# Minibinder edits against a putative pre-16S rRNA nuclease

The target is a putative pre-16S rRNA nuclease from Salinisphaeraceae.

Target sequence: MPDSGPPDVVLGFDFGMRRIGVAVGSGVSGSAQALTTLHHSGDGPDWAAVRRLVGEWRPQALVVGLPLLESGEEQPITGHARWFMRELGAQFNLPIHQADERFTSTEALARLRTERASGARRKRLSKGDTDAMAAQIILETWLISHRDG

Starting binder: QDEEEEEAEEDALDEYMYSEEFQDHIRELAAEAVRRADPGASAEERLAALRALLLERAGRVLRNRFPGVTPSDMSGVFMAGKQAYEEAVEAQ

Backbone model:
Amino acid sequence: MPDSGPPDVVLGFDFGMRRIGVAVGSGVSGSAQALTTLHHSGDGPDWAAVRRLVGEWRPQALVVGLPLLESGEEQPITGHARWFMRELGAQFNLPIHQADERFTSTEALARLRTERASGARRKRLSKGDTDAMAAQIILETWLISHRDG
Amino acid sequence: QDEEEEEAEEDALDEYMYSEEFQDHIRELAAEAVRRADPGASAEERLAALRALLLERAGRVLRNRFPGVTPSDMSGVFMAGKQAYEEAVEAQ
């Protein structure tokens, strides 16, 4: 099967203990867009919401950020992200990829600081806004790394 | 000023919930739940017992230190506890 190009539609996730940031991207354009932030319910992720997003966007692949320390060592929350990847694999017949987050959070914060300092928004950005933007940057970084297929 | 205090409290809650201290506490509670489990208990009964233990112990610490903790935050605790429970079962 000739699979020489990046996927047309991809969903990216910034998974955390408190929230899940979600972004959608295109392997054709190499760009991504923050979509939403999901809150946990019951005993974990809002799987109904995740299934709805997958059904709506029909991605060809899913990308999950892997929150490593600068050293490359794992931290407690790294295990949560790996668990989420396994659960996604159990629920969807799609390729699941990991993306290294070591520098993504820094860029997301820099973008947010620029917006807050300028006073351009009527409301302060919430942690949920940050999570969805982090997912966007995670996905953008992954797409750039996979453009030359 | 009130927005700055709320942001600082949200940051502190993030820092604590992701901390090694809190994650170790969850792992300890999950291991305790495994040790307490009735050998004949169903999976549903085991998870209910785990949930009760997490709510009573970890949940109380969170609510005492962070009055703004939400039901969604507790769902995250239950999620982490289930992961730790499964790991503790596999380690037996």
């Amino acid at each position: 099967m000739p699979d020489s190009g990046p996927p047309d539609v991809v969903l990216g996730f910034d998974f955390g203990m408190r929230r899940i940031g979600v972004a959608v991207g295109s392997g054709v354009s190499g760009s991504a867009q923050a979509l939403t932030t999901l809150h946990h319910s019951g005993d974990g992720p809002d799987w109904a919401a995740v299934r709805r997003l997958v059904g709506e966007w029909r991605p060809q692949a899913l990308v999950v950020g892997l929150p490593l320390l600068e050293s490359g060592e794992e931290q407690p929350i790294t295990g949560h992200a790996r668990w989420f990847m396994r659960e996604l694999g159990a629920q969807f017949n799609l390729p699941i990829h990991q993306a290294d987050e070591r520098f993504t959070s820094t860029e997301a914060l820099a973008r947010l600081r620029t917006e807050r300092a300028s006073g351009a928004r009527r409301k302060r950005l919430s942690k949920g806004d940050t999570d969805a933007m982090a997912a966007q940057i995670i996905l953008e970084t992954w797409l750039i790394s996979h453009r030359d297929g | 000023q009130d927005e700055e205090e709320e942001e600082a409290e949200e940051d502190a809650l993030d820092e604590y919930m992701y901390s090694e201290e809190f994650q170790d506490h969850i792992r300890e509670l999950a291991a305790e739940a495994v040790r307490r489990a009735d050998p004949g208990a169903s999976a549903e009964e085991r998870l209910a017992a785990l949930r009760a233990l997490l709510l009573e112990r970890a949940g109380r610490v969170l609510r005492n230190r962070f009055p703004g903790v939400t039901p969604s935050d507790m769902s995250g605790v239950f999620m982490a506890g289930k992961q730790a429970y499964e790991e503790a079962v596999e380690a037996q």

All structures and binding effects described here are predicted by computation rather than measured.

## Helix 4 and the charged face of helix 1

Round 1 makes F78Y+M79Y+Q83D in binder helix 4. Phe78 rests against target Asp43, Met79 fills a pocket including target Phe15, Pro45 and Trp83, and Gln83 touches that tryptophan and hydrogen-bonds to target His80. Predicted affinity is lower. Tyr79 adds backbone hydrogen bonds, but Asp83 loses His80 and contacts with target Met17 lapse elsewhere, perhaps outweighing the gain.

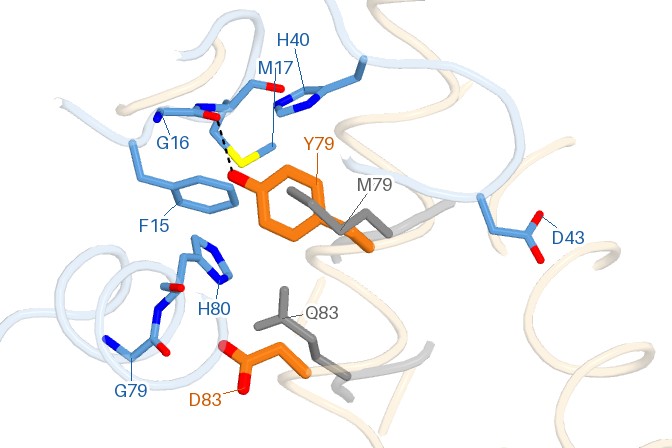
M79Y and Q83D near target Phe15, Met17 and His80, with old side chains gray, new ones orange and target residues blue. Each close-up shows one of several predicted models, with close polar atoms joined by dashes; a bond that most other predictions lack is treated as absent in the text.

Round 2 applies E7D+M17K to helix 1, where Glu7 pairs with target Arg124 and binder Met17 lies against target Met17 and Arg18. The pair is predicted to diminish binding sharply. Asp7 touches target Lys127 instead, and Lys17 probably replaces hydrophobic contact with repulsion from Arg18.

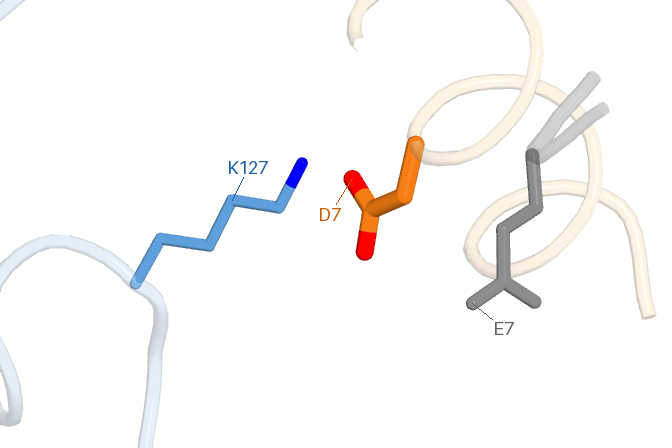
E7D beside target Lys127, with the old binder overlaid on the new pose.

Round 3 combines D14Q+Q23R+Q83E. Asp14 forms salt bridges with target Arg18, Arg19 and Lys127, while Gln23 (helix 2) and Gln83 hydrogen-bond to target His80. Predicted affinity is much lower. The binder cannot be placed reliably, so neutralizing Asp14 beside this basic cluster is only one plausible cause.

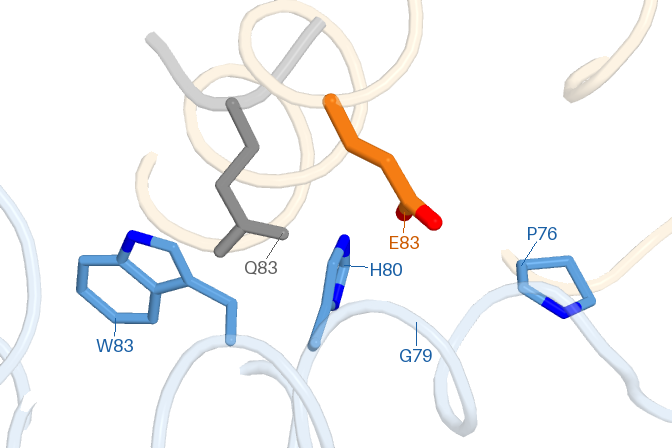
Q83E with target Pro76, His80 and Trp83.

Round 4 tests R51F+Q83K. Arg51, on helix 3, pairs with target Asp43, and Gln83 meets target His80 and Trp83. Predicted affinity drops steeply. Phe51 touches Asp43 without balancing its charge, though binder Lys82 takes up a salt bridge there. Lys83 keeps contact but loses the hydrogen bond. Either edit could be responsible.

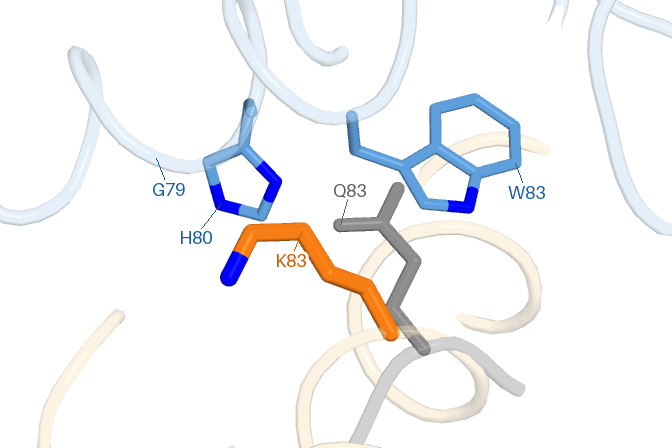
Q83K with target Gly79, His80 and Trp83.

## Around target Met17 and Arg18

Round 5 introduces Y18M+Q83M. Tyr18 covers target Gly16 and Met17 and hydrogen-bonds to the backbone there, while Gln83 bonds to target His80. Predicted affinity is about the same. Met18 turns to target Ile77 and Met83 stays against His80 and Trp83, so nonpolar contact may offset the lost hydrogen bonds.

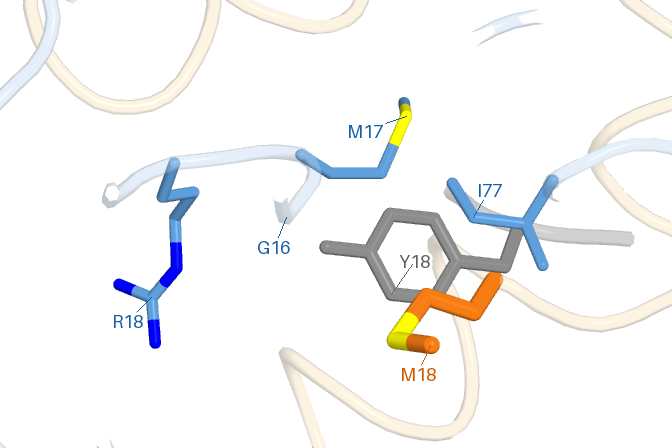
Y18M with target Gly16, Met17, Arg18 and Ile77.

Round 6 brings L13F+Y18G+F78E, replacing residues that touch target Arg18, Met17 and Asp43, respectively. This is predicted to diminish binding greatly. Phe13 retains Arg18, but Gly18 only grazes the target, Glu78 shifts to target Gly42, and helix 1 loses salt bridges. Removing the bulk that methionine preserved at 18, or adding an acid near Asp43, could explain it.

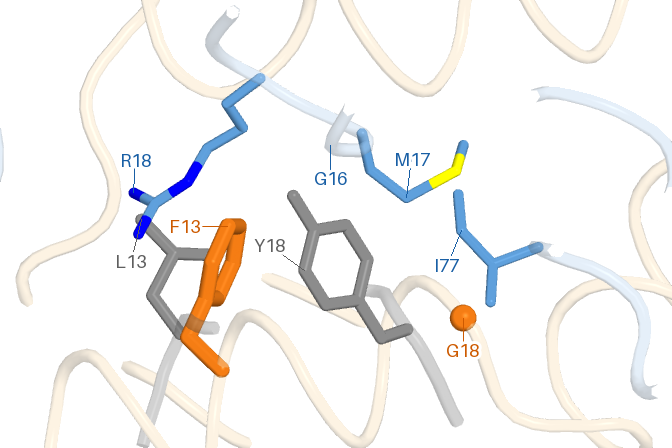
Y18G and L13F with target Met17, Arg18 and Ile77.

## The His40 loop and neighboring pocket

Round 7 pairs S75A+F78I. Ser75 touches target His40 and Ser41 and hydrogen-bonds to the Gly42 backbone, while Phe78 meets target Asp43. The edits are predicted to boost binding and enter the parent sequence. Ala75 gives up the hydrogen bond but keeps the other contacts, Ile78 retains Asp43, and binder Glu10 gains target Arg19. Compact nonpolar side chains may seat better against this loop.

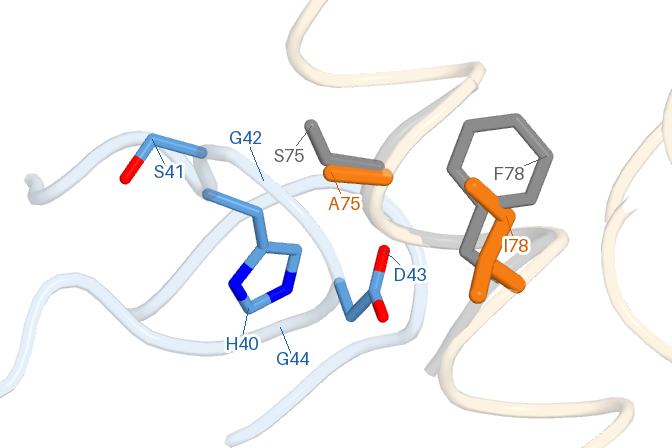
S75A and F78I along target His40 to Gly44.

Round 8 makes E20L+M79F+Q83G. Glu20 has no lasting target contact, Met79 occupies the pocket, and Gln83 lies against target His80 and Trp83. Predicted affinity is essentially unchanged, and the parent sequence stays. Leu20 reaches target Pro76, Phe79 keeps the methionine's partners, and Gly83 loses contact, so small gains and losses may cancel.

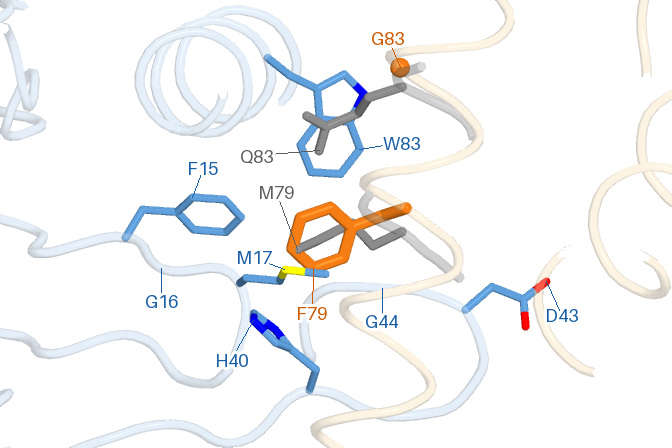
M79F and Q83G with target Phe15, Met17, His40 and Trp83.

Round 9 tries M79F+K82R+E86M. Met79 sits in the pocket, Lys82 pairs with target Asp43, and Glu86 brushes target Trp83. Predicted affinity is higher, and all three edits are carried forward. Phe79 meets target Phe15, Pro45, His80 and Trp83, Arg82 keeps the salt bridge, and Met86 makes no consistent contact. A ring plausibly suits this aromatic pocket, but round 8 also included it without a net gain.

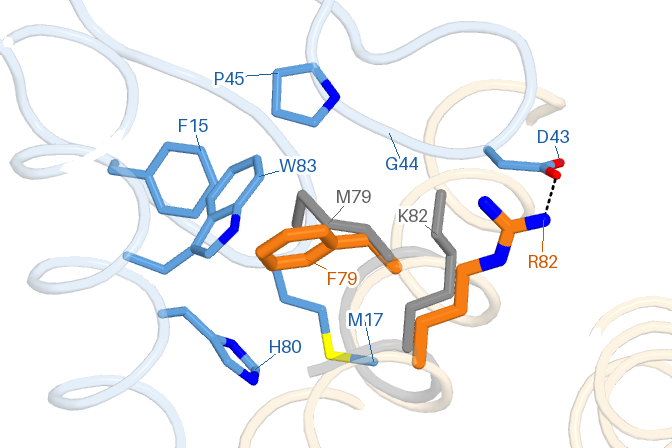
M79F and K82R with target Phe15, Asp43, Pro45 and Trp83.

Round 10 applies R27Y+S72A+A75L. Arg27 skims target Pro76, Ser72 hydrogen-bonds to the backbone of target Arg18 and His40, and Ala75 lies against target His40 and Ser41. Predicted affinity falls far below that of the parent sequence. No dependable binding arrangement emerges, leaving the lost hydroxyl at 72 and crowding at 75 as conjectures.

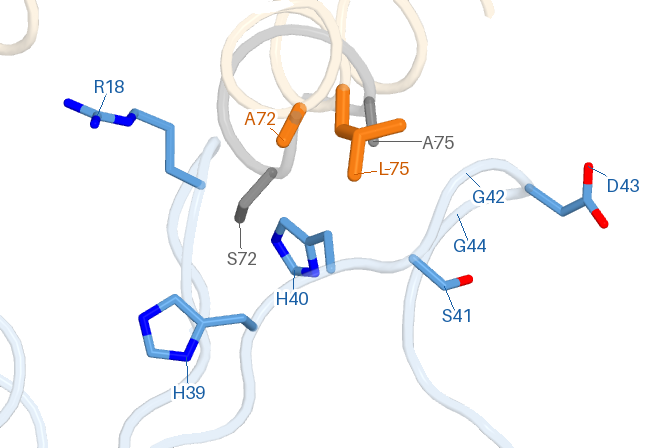
A75L and S72A with target Arg18 and His39 to Gly44.

## Helix 2 and the interface edges

Round 11 combines D11R+E20L+H25F. Asp11 pairs with target Lys127, whereas Glu20 and His25 have no regular partners. Predicted affinity holds level, and the edits are not kept. Arg11 and Phe25 make no stable contact, and Leu20 just reaches target Pro76. The salt bridge at 11 appears dispensable here.

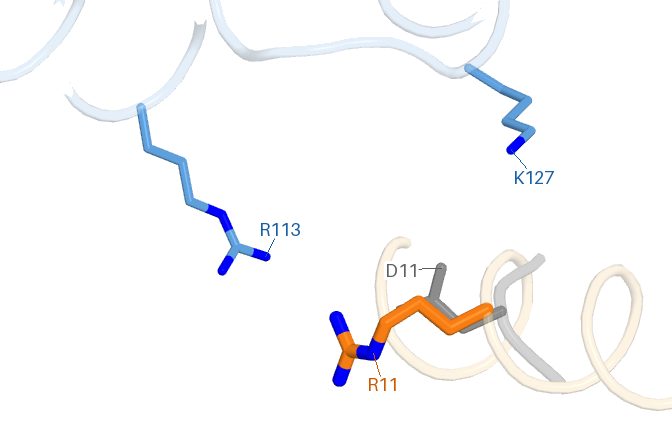
D11R with target Arg113 and Lys127.

Round 12 tests L29A+Q83G. Leu29 lies away from the interface, and Gln83 touches target His80 and Trp83. The pair is predicted to boost binding and joins the parent sequence. Ala29 remains out of contact and Gly83 only grazes Trp83, while binder Gln23 regains target Pro76 and bonds to His80. Freed space may let helix 2 settle, though Gly83 brought no net gain in round 8.

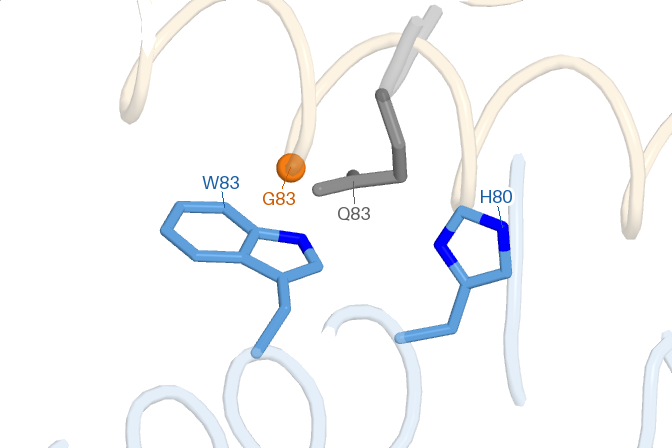
Q83G with target His80 and Trp83.

## The pocket and the His80 rim

Round 13 makes E20K+R51K+F79V. Glu20 now touches target Pro76, Arg51 pairs with target Asp43, and Phe79 reaches target Phe84 and Glu87 in the pocket. Predicted affinity is far lower. Lys20 disengages, Lys51 touches Asp43 without a salt bridge, and Val79 loses Pro45, Phe84 and Glu87. An underfilled pocket and weaker charge pairing may both contribute.

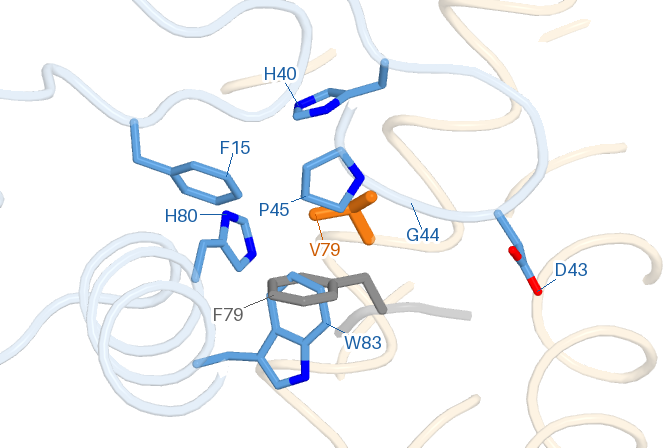
F79V with target Phe15, His40, Pro45 and Trp83.

Round 14 introduces D11N+A80D. Asp11 pairs with target Lys127, and Ala80 nestles against target Met17 and His80. The edits are predicted to diminish binding severely. Asn11 hydrogen-bonds to Lys127 and Asp80 to His80, which loses its bond to binder Gln23. Since round 11 tolerated losing Asp11, a charge pressed against Met17 is the likelier cause.

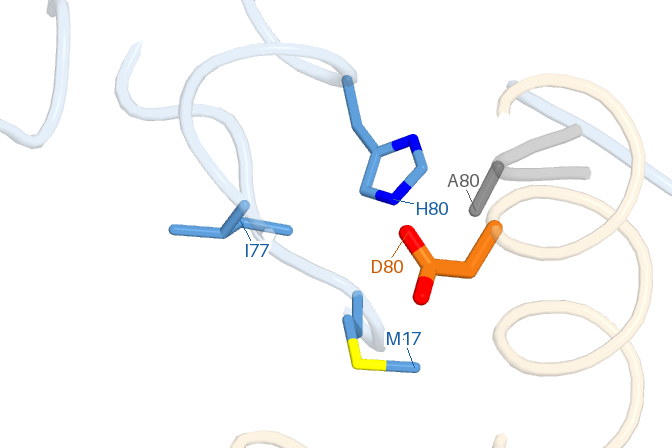
A80D with target Met17, Ile77 and His80.

Round 15 pairs E10S+F79L. Glu10 forms a salt bridge with target Arg18, and Phe79 fills the pocket. Predicted affinity is markedly lower. Ser10 hydrogen-bonds to Arg18 without countering its charge, and Leu79 loses target Phe15, Phe84 and Glu87. As with valine, a branched side chain may fill the pocket poorly, although neither was tested alone.

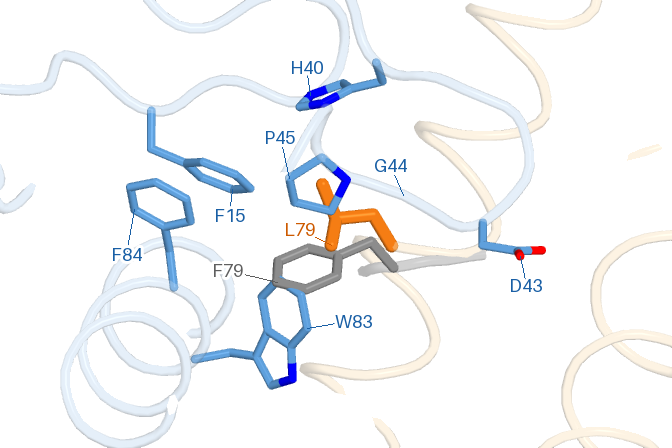
F79L with target Phe15, Pro45, Trp83 and Phe84.

Round 16 applies Q23M+G76T. Gln23 touches target Pro76 and bonds to target His80, while Gly76 lies just within reach of target Met17 and His40. A large loss of affinity is predicted. Met23 turns to target Met17, and Thr76 presses on that residue, Arg18 and His40. Binder Met17 and Tyr18 lose contacts, suggesting that the added bulk displaces helix 1.

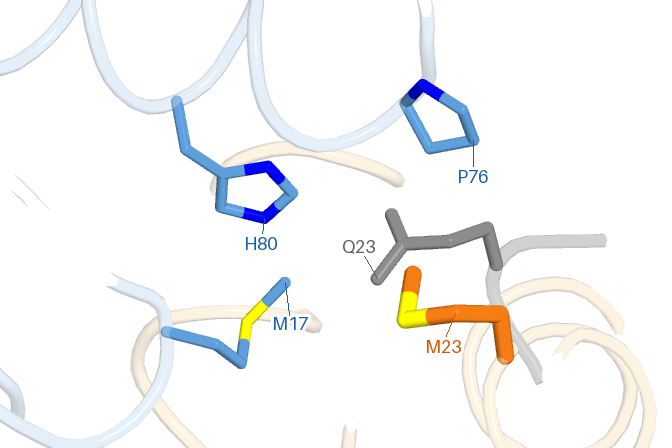
Q23M with target Met17, Pro76 and His80.

## The assembled interface

The best design comes from round 12 and carries L29A+S75A+F78I+M79F+K82R+Q83G+E86M. Its interface is modelled with confidence, and its predicted affinity is far higher than that of the starting binder.

Final binder: QDEEEEEAEEDALDEYMYSEEFQDHIREAAAEAVRRADPGASAEERLAALRALLLERAGRVLRNRFPGVTPSDMAGVIFAGRGAYMEAVEAQ

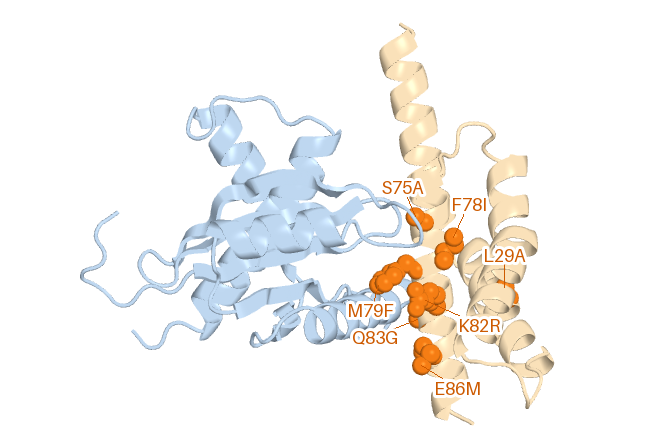
The final complex, with the target pale blue, the binder pale orange and side chains that differ from the start as orange spheres.

Because edits came in groups, preferences at single positions are inferences. The predictions favor acidic binder residues at 10, 14 and 73 facing target Arg18 and its basic neighbors, with more freedom at 11. Around target Met17 they favor methionine at binder position 17 and a sizable side chain, tyrosine or methionine, at 18. The pocket lined by target Phe15, Pro45 and Trp83 suits Phe79, with methionine also workable.

Along the target loop from His40 to Asp43, the preferred binder residues are Ser72 for backbone hydrogen bonding, Arg51 for charge pairing, and nonpolar Ala75 and Ile78. Near target His80, the predictions favor polar Gln23, small Gly76 and Ala80, and an uncharged residue at 83, where glycine suffices. They disfavor lysine at binder position 17, charges at 78, 80 or 83, added bulk at 75 or 76, and valine, leucine or tyrosine at 79.